# Mutating a nanobody against bacterial thioredoxin

The target was bacterial thioredoxin: MGNFATDVTDAAFESNVLGSDKPVLVDFWAEWCGPCRMIAPSVEAVAEEFKGRASFYKMNVDENPVVPDKFGIRGIPTLILFKGGVEQERIVGAVSREAIAKVVGKYAGTAEAAA

The starting nanobody, numbered sequentially along its chain: EVQLLESGGGLVQPGGSLRLSCAASGRTFSLYTMAWFRQAPGKERELVSEISTDGSTYYADSVKGRFTISRDNSKNTLYLQMNSLKPEDTAVYYCNARNTTVEVTFFYWGQGTLVTVSS

The two are predicted to dock like this:
């Protein structure tokens, strides 16, 4: 079904997301969240489109309480774009594949061709 | 916003019983799906039981037949009756409230109440 957006935990968040030399999109979700399931195919499709130019993770908020609390996440799905270890932009709620790609494209453009 | 406050945790011997309460304040309690989660040391937080707005319930296999979730909308309170407690039920128990719109699910957590089952 897709493996371009991979799971991330509280323990791995700093190294994998904040420490990345690429833009990183994190999809915050939970099993009980219908809208999260609605956008999952779109997140995976964007992850495939931007392979090599941005990294994509998903974090289950039931299993990982620390990071979602630190970023004040009270509604899901929430997509946060990180670059340089800093939150750049967030989307709260189900949105189109095109809206997700537009946000990622803003940050994933030109610097990552050599990777 | 919704604030959730758990109570009723404590130390109990195996085979014993406890009743947890979660007092909710803020928005209308009756519109929320309510749940209990628990987190044992070194483990991920897991769903224990859930009660929907229409009264439908769910129980994790590990607690079926021993735990009963209920809600009292007039008191804005969620309950978990825990019977036949086992050492593996030892955890911090968290109250959870969720409300889903078309595009987003909002959620709220309480601070947790510790349940220790030990002889």
């Amino acid at each position: 079904m897709g493996n371009f957006a991979t799971d991330v935990t509280d323990a791995a968040f700093e190294s994998n997301v904040l420490g990345s030399d690429k833009p990183v999109l994190v999809d915050f979700w939970a099993e009980w969240c219908g809208p999260c399931r609605m956008i999952a195919p779109s997140v995976e499709a964007v992850a495939e489109e931007f392979k090599g130019r941005a990294s994509f993770y998903k974090m289950n908020v039931d299993e990982n309480p620390v990071v979602p609390d630190k970023f004040g996440i009270r509604g899901i799905p929430t997509l946060i774009l990180f670059k340089g270890g800093v939150e750049q932009e967030r989307i709260v709620g189900a949105v189109s594949r095109e809206a997700i790609a537009k946000v990622v494209g803003k940050y994933a453009g030109t610097a990552e061709a050599a990777a | 916003e919704v604030q959730l406050l758990e109570s009723g945790g404590g130390l109990v011997q195996p085979g014993g019983s406890l009743r947890l309460s979660c007092a909710a304040s803020g928005r209308t309690f009756s519109l929320y799906t309510m749940a209990w989660f628990r987190q044992a040391p070194g483990k991920e937080r897991e769903l224990v039981s859930e009660i929907s707005t229409d009264g439908s319930t769910y129980y994790a296999d590990s607690v079926k037949g021993r735990f009963t979730i209920s809600r009292d909308n007039s008191k804005n309170t969620l309950y978990l009756q825990m019977n036949s407690l086992k050492p593996e039920d030892t955890a911090v128990y968290y109250c959870n409230a969720r409300n889903t719109t078309v595009e987003v699910t909002f959620f709220y957590w309480g601070q947790g109440t510790l349940v220790t089952v030990s002889s």

All structures and outcomes here were computed, with a prediction model's interface score standing in for any laboratory measurement.

## Round 1: F106L

F106L, in CDR3, came out behind the starting design in the prediction. The binder's Phe106 had rested against target Gly75, whereas leucine only grazed Arg74 and Gly75. A flat ring may have covered the exposed glycine backbone better. The starting design remained the reference.

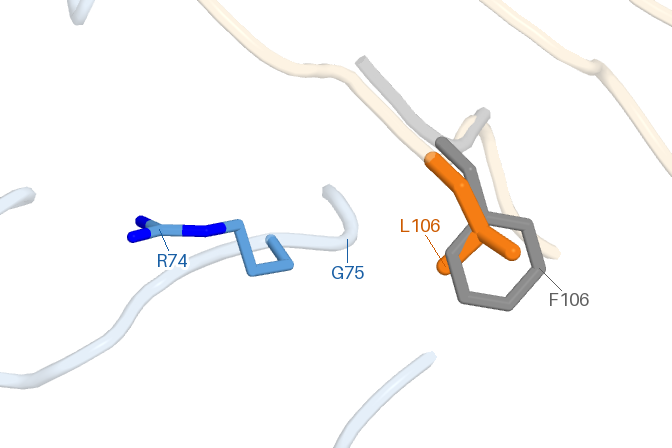
F106L near target Arg74 and Gly75, with the old side chain gray, the new one orange and target residues blue. Here and below, any dashes link polar atoms that lie close in one sampled model; the text follows the consensus of the predictions, so the two can differ.

## Round 2: T100N, E103F, T105G

With these three CDR3 mutations, the design was far superior by the score and became the reference. Thr100 had packed on target Pro35; Asn100 instead lay against target Trp32 and hydrogen-bonded to its backbone. Phe103 kept glutamate's backbone hydrogen bond with target Ala94 and added packing there. Gly105 gave up threonine's contact with Trp32 but preserved the backbone bond to target Ile76.

Elsewhere, binder Arg45 gained packing and a backbone bond with target Glu63, while binder Phe107 lost contact with Gly75. The amide's new bond and the ring's nonpolar surface plausibly helped, but no single mutation could be credited.

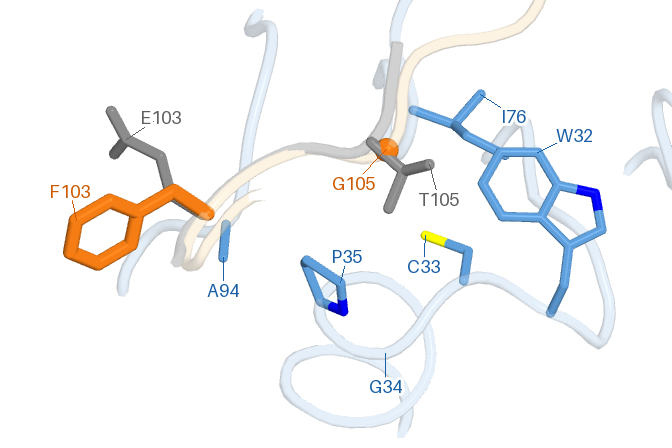
T105G and E103F with target Trp32, Pro35, Ile76 and Ala94.

## Round 3: N99I, F103W, F107D

This CDR3 combination fell far behind in the prediction, and no reliable binding pose emerged. Asn99 had only brushed target Trp32, and Phe103 had sat on Ala94. Phe107, however, had nestled among target Trp32, Val61, Ile73, Arg74 and Ile76, with a backbone bond to Arg74. Putting a charged aspartate in that largely hydrophobic site was the likeliest problem, though it was not tested alone.

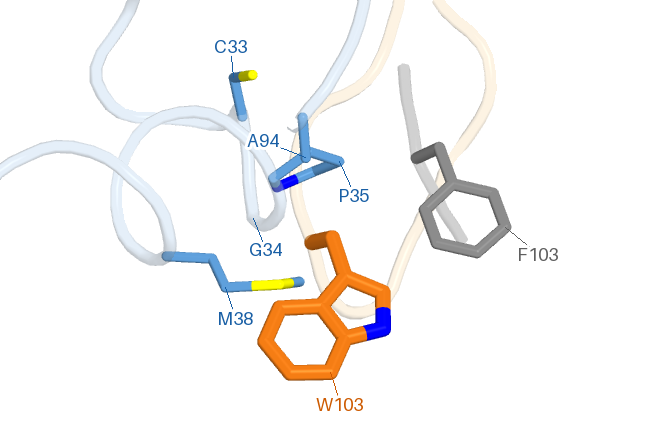
F103W, laid onto the reference pose, near target Pro35, Met38 and Ala94.

## Round 4: Y58K

Y58K, in CDR2, came out ahead in the prediction and was carried forward. Neither tyrosine nor lysine touched the target consistently, and binder Arg45 lost its backbone bond with target Glu63. The contacts did not explain the gain.

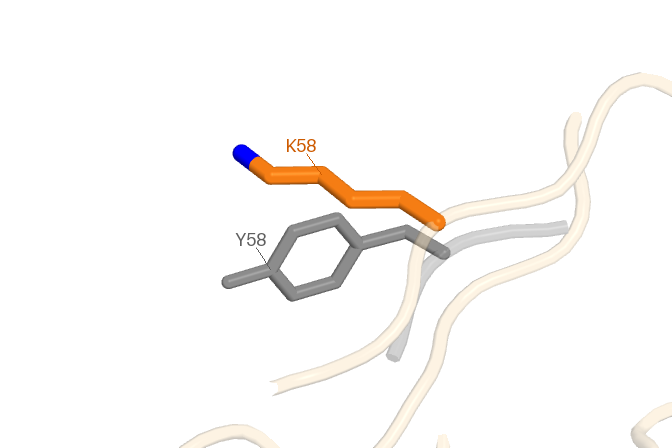
Y58K, with no target residue close enough to be drawn.

## Round 5: R98L, F106H, F107T

By the score, this CDR3 variant was far inferior, and the model could not place it confidently. The replaced Arg98 had packed on target Trp32, Phe106 on Gly75, and Phe107 in the hydrophobic site. Small, polar threonine would probably fill that site poorly, but all three changes could have contributed.

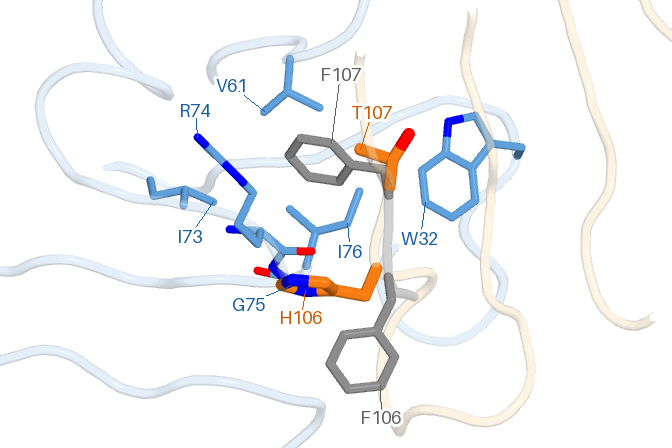
F107T and F106H, laid onto the reference pose, with target Trp32, Val61 and Ile73 through Ile76.

## Round 6: R98W, N100W

The two CDR3 tryptophans put the design far behind in the prediction. Trp98 packed on target Trp32, as arginine had. In the reference, Asn100 bonded to the backbones of target Trp32 and Gly34; Trp100 kept only the Trp32 bond while spreading its packing to Gly34 and Pro35. The extra surface apparently did not make up for losing a hydrogen bond, a positive charge or both.

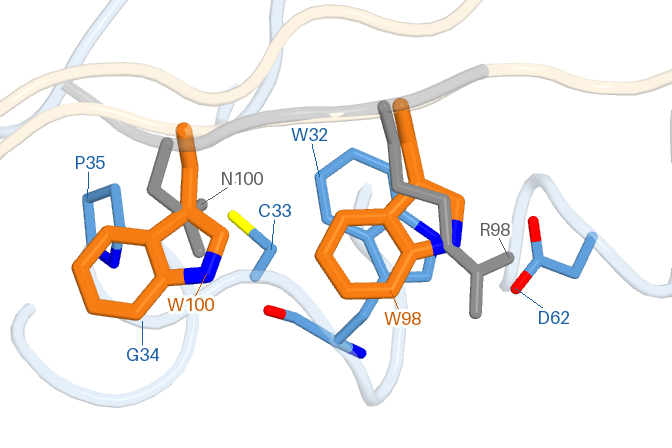
N100W and R98W with target Trp32, Gly34, Pro35 and Asp62.

## Round 7: G105F, F106M

Changing these CDR3 neighbors gave a far inferior score and no dependable pose. Gly105 had bonded to the backbone of target Ile76, and Phe106 had covered Gly75. A bulky ring at 105 may have obstructed the close approach that backbone pairing needs, although methionine's effect could not be separated.

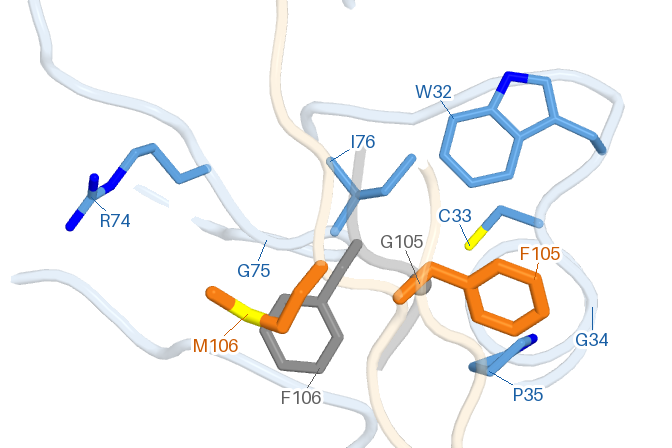
G105F and F106M near target Trp32, Arg74, Gly75 and Ile76.

## Round 8: G105P, F107V

The prediction placed this CDR3 pair far behind, without settling on a pose. Proline lacks a backbone NH and restricts the chain, so it could have disturbed Gly105's pairing with target Ile76. Valine is hydrophobic but probably too short to span Phe107's site.

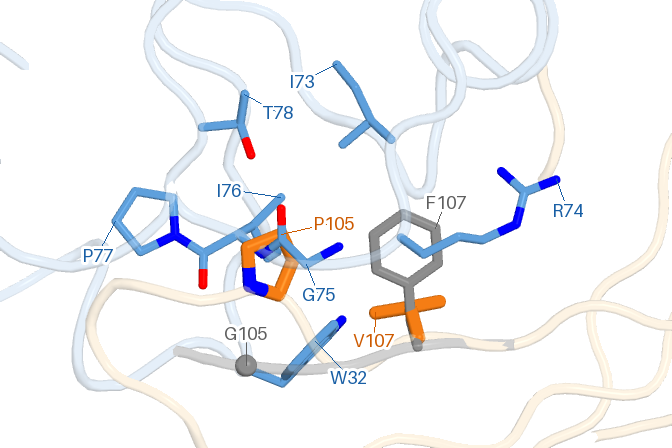
F107V and G105P, laid onto the reference pose, with target Trp32 and Ile73 through Ile76.

## Round 9: F103A, V104Y, G105S

This run of CDR3 mutations proved far inferior by the score. Ala103 kept the backbone bond to target Ala94 but lost the packing. Tyr104 lay on target Gly93, whereas valine had touched Gly75. Ser105 retained the Ile76 bond and added contact with target Trp32.

Elsewhere, binder Asn100 lost its bond to Trp32, and binder Phe106 left Gly75. Together these shifts suggested a less well-seated loop, even though backbone pairing survived at 103 and 105.

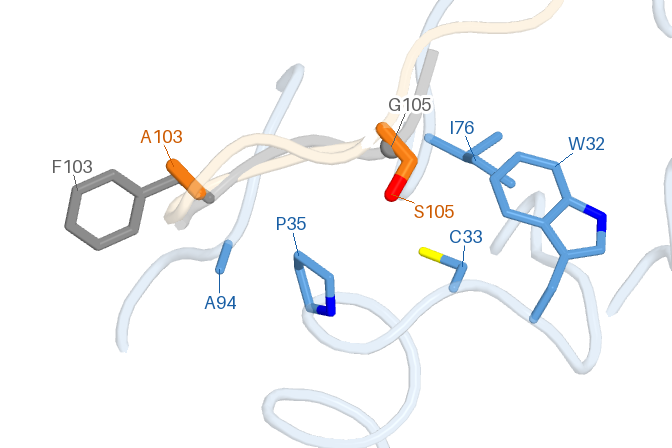
G105S and F103A with target Trp32, Pro35, Ile76 and Ala94.

## Round 10: F103Y, G105I, F107E

These CDR3 substitutions came out far behind in the prediction, leaving the pose uncertain. Tyrosine added only a hydroxyl to the ring that had lain on target Ala94. The other changes looked more disruptive: a branched side chain beside the backbone bond to target Ile76, and a carboxylate in Phe107's hydrophobic site.

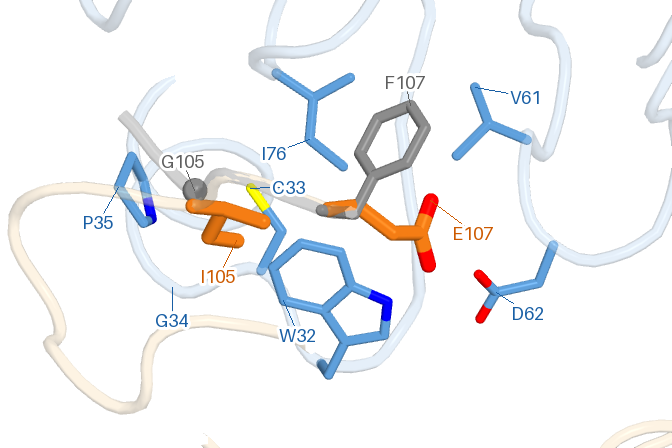
G105I and F107E, laid onto the reference pose, with target Trp32, Val61, Asp62 and Ile76.

## Round 11: V104W

V104W, in CDR3, was inferior by the score. Like tyrosine earlier, tryptophan packed on target Gly93 in place of valine's contact with Gly75, suggesting that large rings fit poorly here. Binder Glu1 gained a salt bridge with target Arg74, and binder Arg45 regained its backbone bond with Glu63, but these did not compensate.

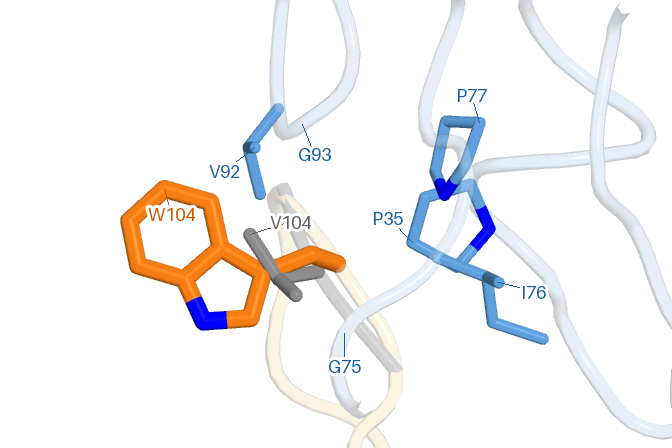
V104W with target Gly75, Ile76, Val92 and Gly93.

## Round 12: N99R, F106L

Together, these CDR3 mutations came out ahead in the prediction and gave a new reference. Arg99 only skimmed target Trp32, as asparagine had. Leu106 traded phenylalanine's packing on target Gly75 for glancing contacts with Trp32, Arg74 and Gly75, so the contacts offered no clear explanation. F106L alone had fallen behind in round 1, but in a different background, so the gain could not be assigned to N99R.

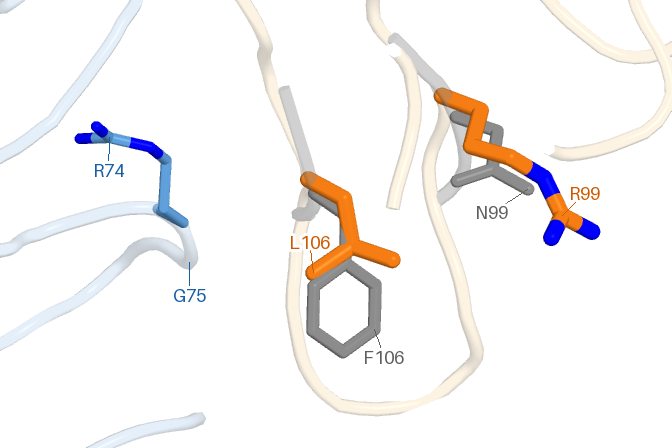
F106L and N99R, with target Arg74 and Gly75.

## Round 13: R98V, N100D, F103M

The score rated this CDR3 trio far inferior. In the current reference, Arg98 both packed on target Trp32 and formed a salt bridge with target Asp62; valine kept only the packing. Asp100 packed on target Trp32 and Cys33 and retained the Gly34 bond, but lost the bond to Trp32. Met103 kept the backbone bond to Ala94 and packed there.

Binder Val104 and Tyr108 gained contacts with target Gly93 and Arg74, respectively, while binder Arg45 left Glu63. The lost polar interactions probably outweighed the added packing.

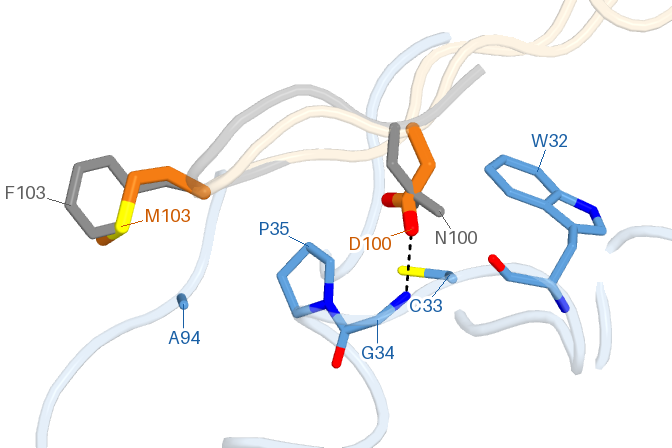
N100D and F103M with target Trp32, Cys33, Gly34 and Ala94.

## Round 14: V104I, G105E, F107L

This CDR3 set landed far behind in the prediction, with no trustworthy pose. Val104 had packed on target Gly75 and Ile76, and isoleucine was a modest enlargement. More likely causes were glutamate's bulk and charge beside the Ile76 backbone bond, or the loss of Phe107's broad ring.

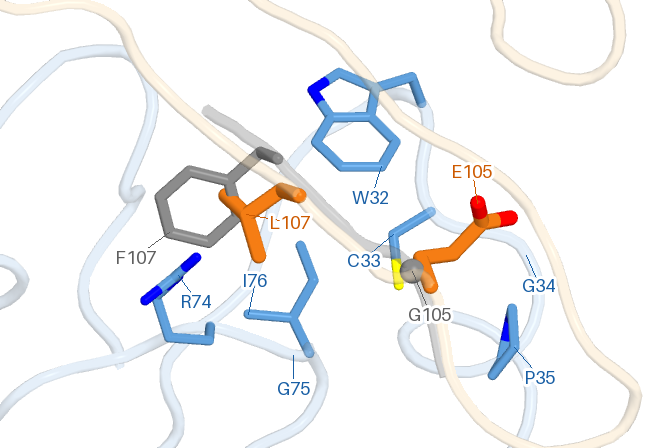
F107L and G105E near target Trp32, Arg74, Gly75 and Ile76.

## Round 15: N100Q

N100Q, in CDR3, was inferior to the reference by the score. Glutamine kept the hydrogen bond to target Gly34 but lost the one to Trp32, while binder Val104 picked up contact with target Gly93. Both side chains end in an amide, so the extra methylene probably spoiled the geometry for making both bonds.

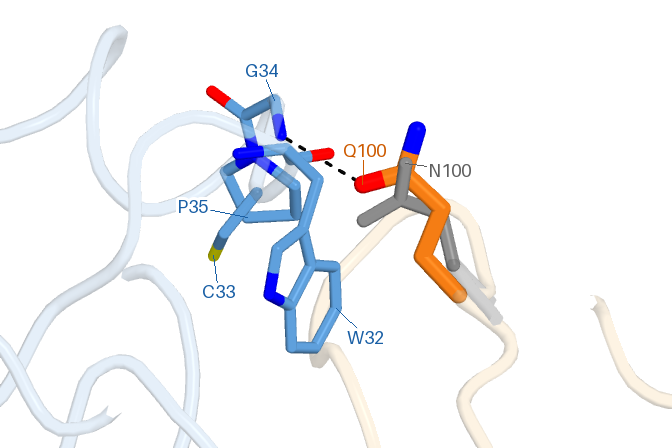
N100Q with target Trp32, Cys33, Gly34 and Pro35.

## Round 16: R98L

On its own, R98L in CDR3 came out far behind in the prediction. Leucine still packed on target Trp32 but could not form the salt bridge with Asp62. The binder's framework also lost contacts: Phe37 with Asp62, and Arg45 and the like-charged Glu44 with target Glu63. New packing by binder Asn100 on Trp32 and Val104 on Gly93 did not compensate. Arginine's charge thus appeared to help hold this side of the interface together.

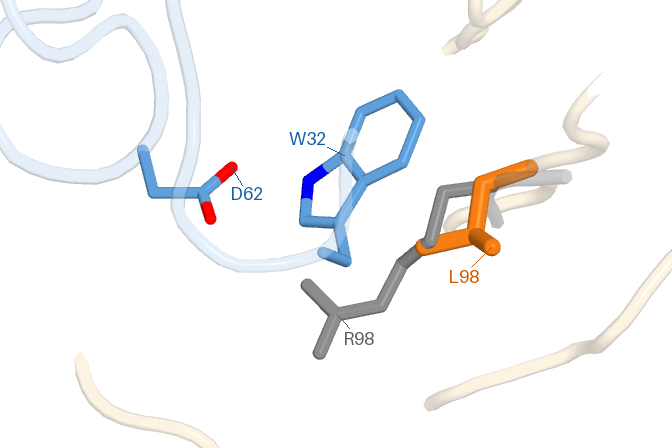
R98L with target Trp32 and Asp62.

## The best design and what the target favors

The best design came from round 12 and carried Y58K, N99R, T100N, E103F, T105G and F106L. It was far superior to the start by the score, with a confidently predicted interface.

Its sequence: EVQLLESGGGLVQPGGSLRLSCAASGRTFSLYTMAWFRQAPGKERELVSEISTDGSTKYADSVKGRFTISRDNSKNTLYLQMNSLKPEDTAVYYCNARRNTVFVGLFYWGQGTLVTVSS

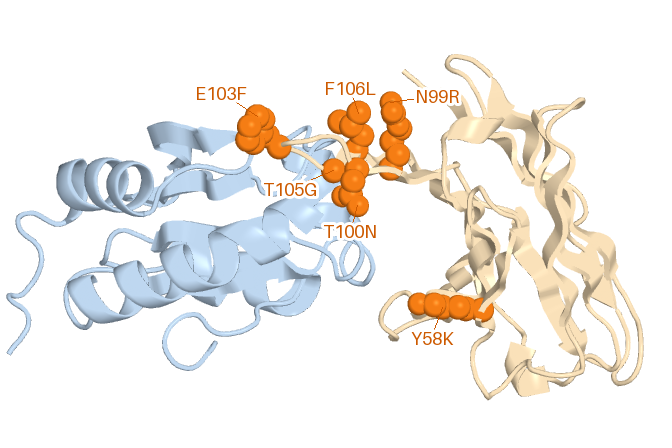
The final complex, with the target pale blue, the binder pale orange and side chains that differ from the start as orange spheres.

The predictions favored a CDR3 that paired its backbone with the target's: binder 103 with Ala94, 105 with Ile76, and 107 with Arg74. Phenylalanine at 107 filled the site around target Trp32, Val61, Ile73 and Ile76. Every variant replacing it lost a confident pose, though each carried other mutations too. Glycine at 105 and phenylalanine at 103 were likewise supported only in combinations.

Single mutations gave clearer guidance. They favored arginine at 98 to reach target Asp62, asparagine at 100 to bond with the Trp32 and Gly34 backbones, and compact valine over tryptophan at 104. Framework Phe37, Arg45 and Trp109 added packing around target Asp62, Glu63 and Pro65. Position 106 appeared to depend on context, and the roles of Lys58 and Arg99 remained unexplained.

The predictions argued against removing the charge at 98, lengthening the side chain at 100, placing large rings at 104, crowding 105, or putting smaller or acidic residues at 107.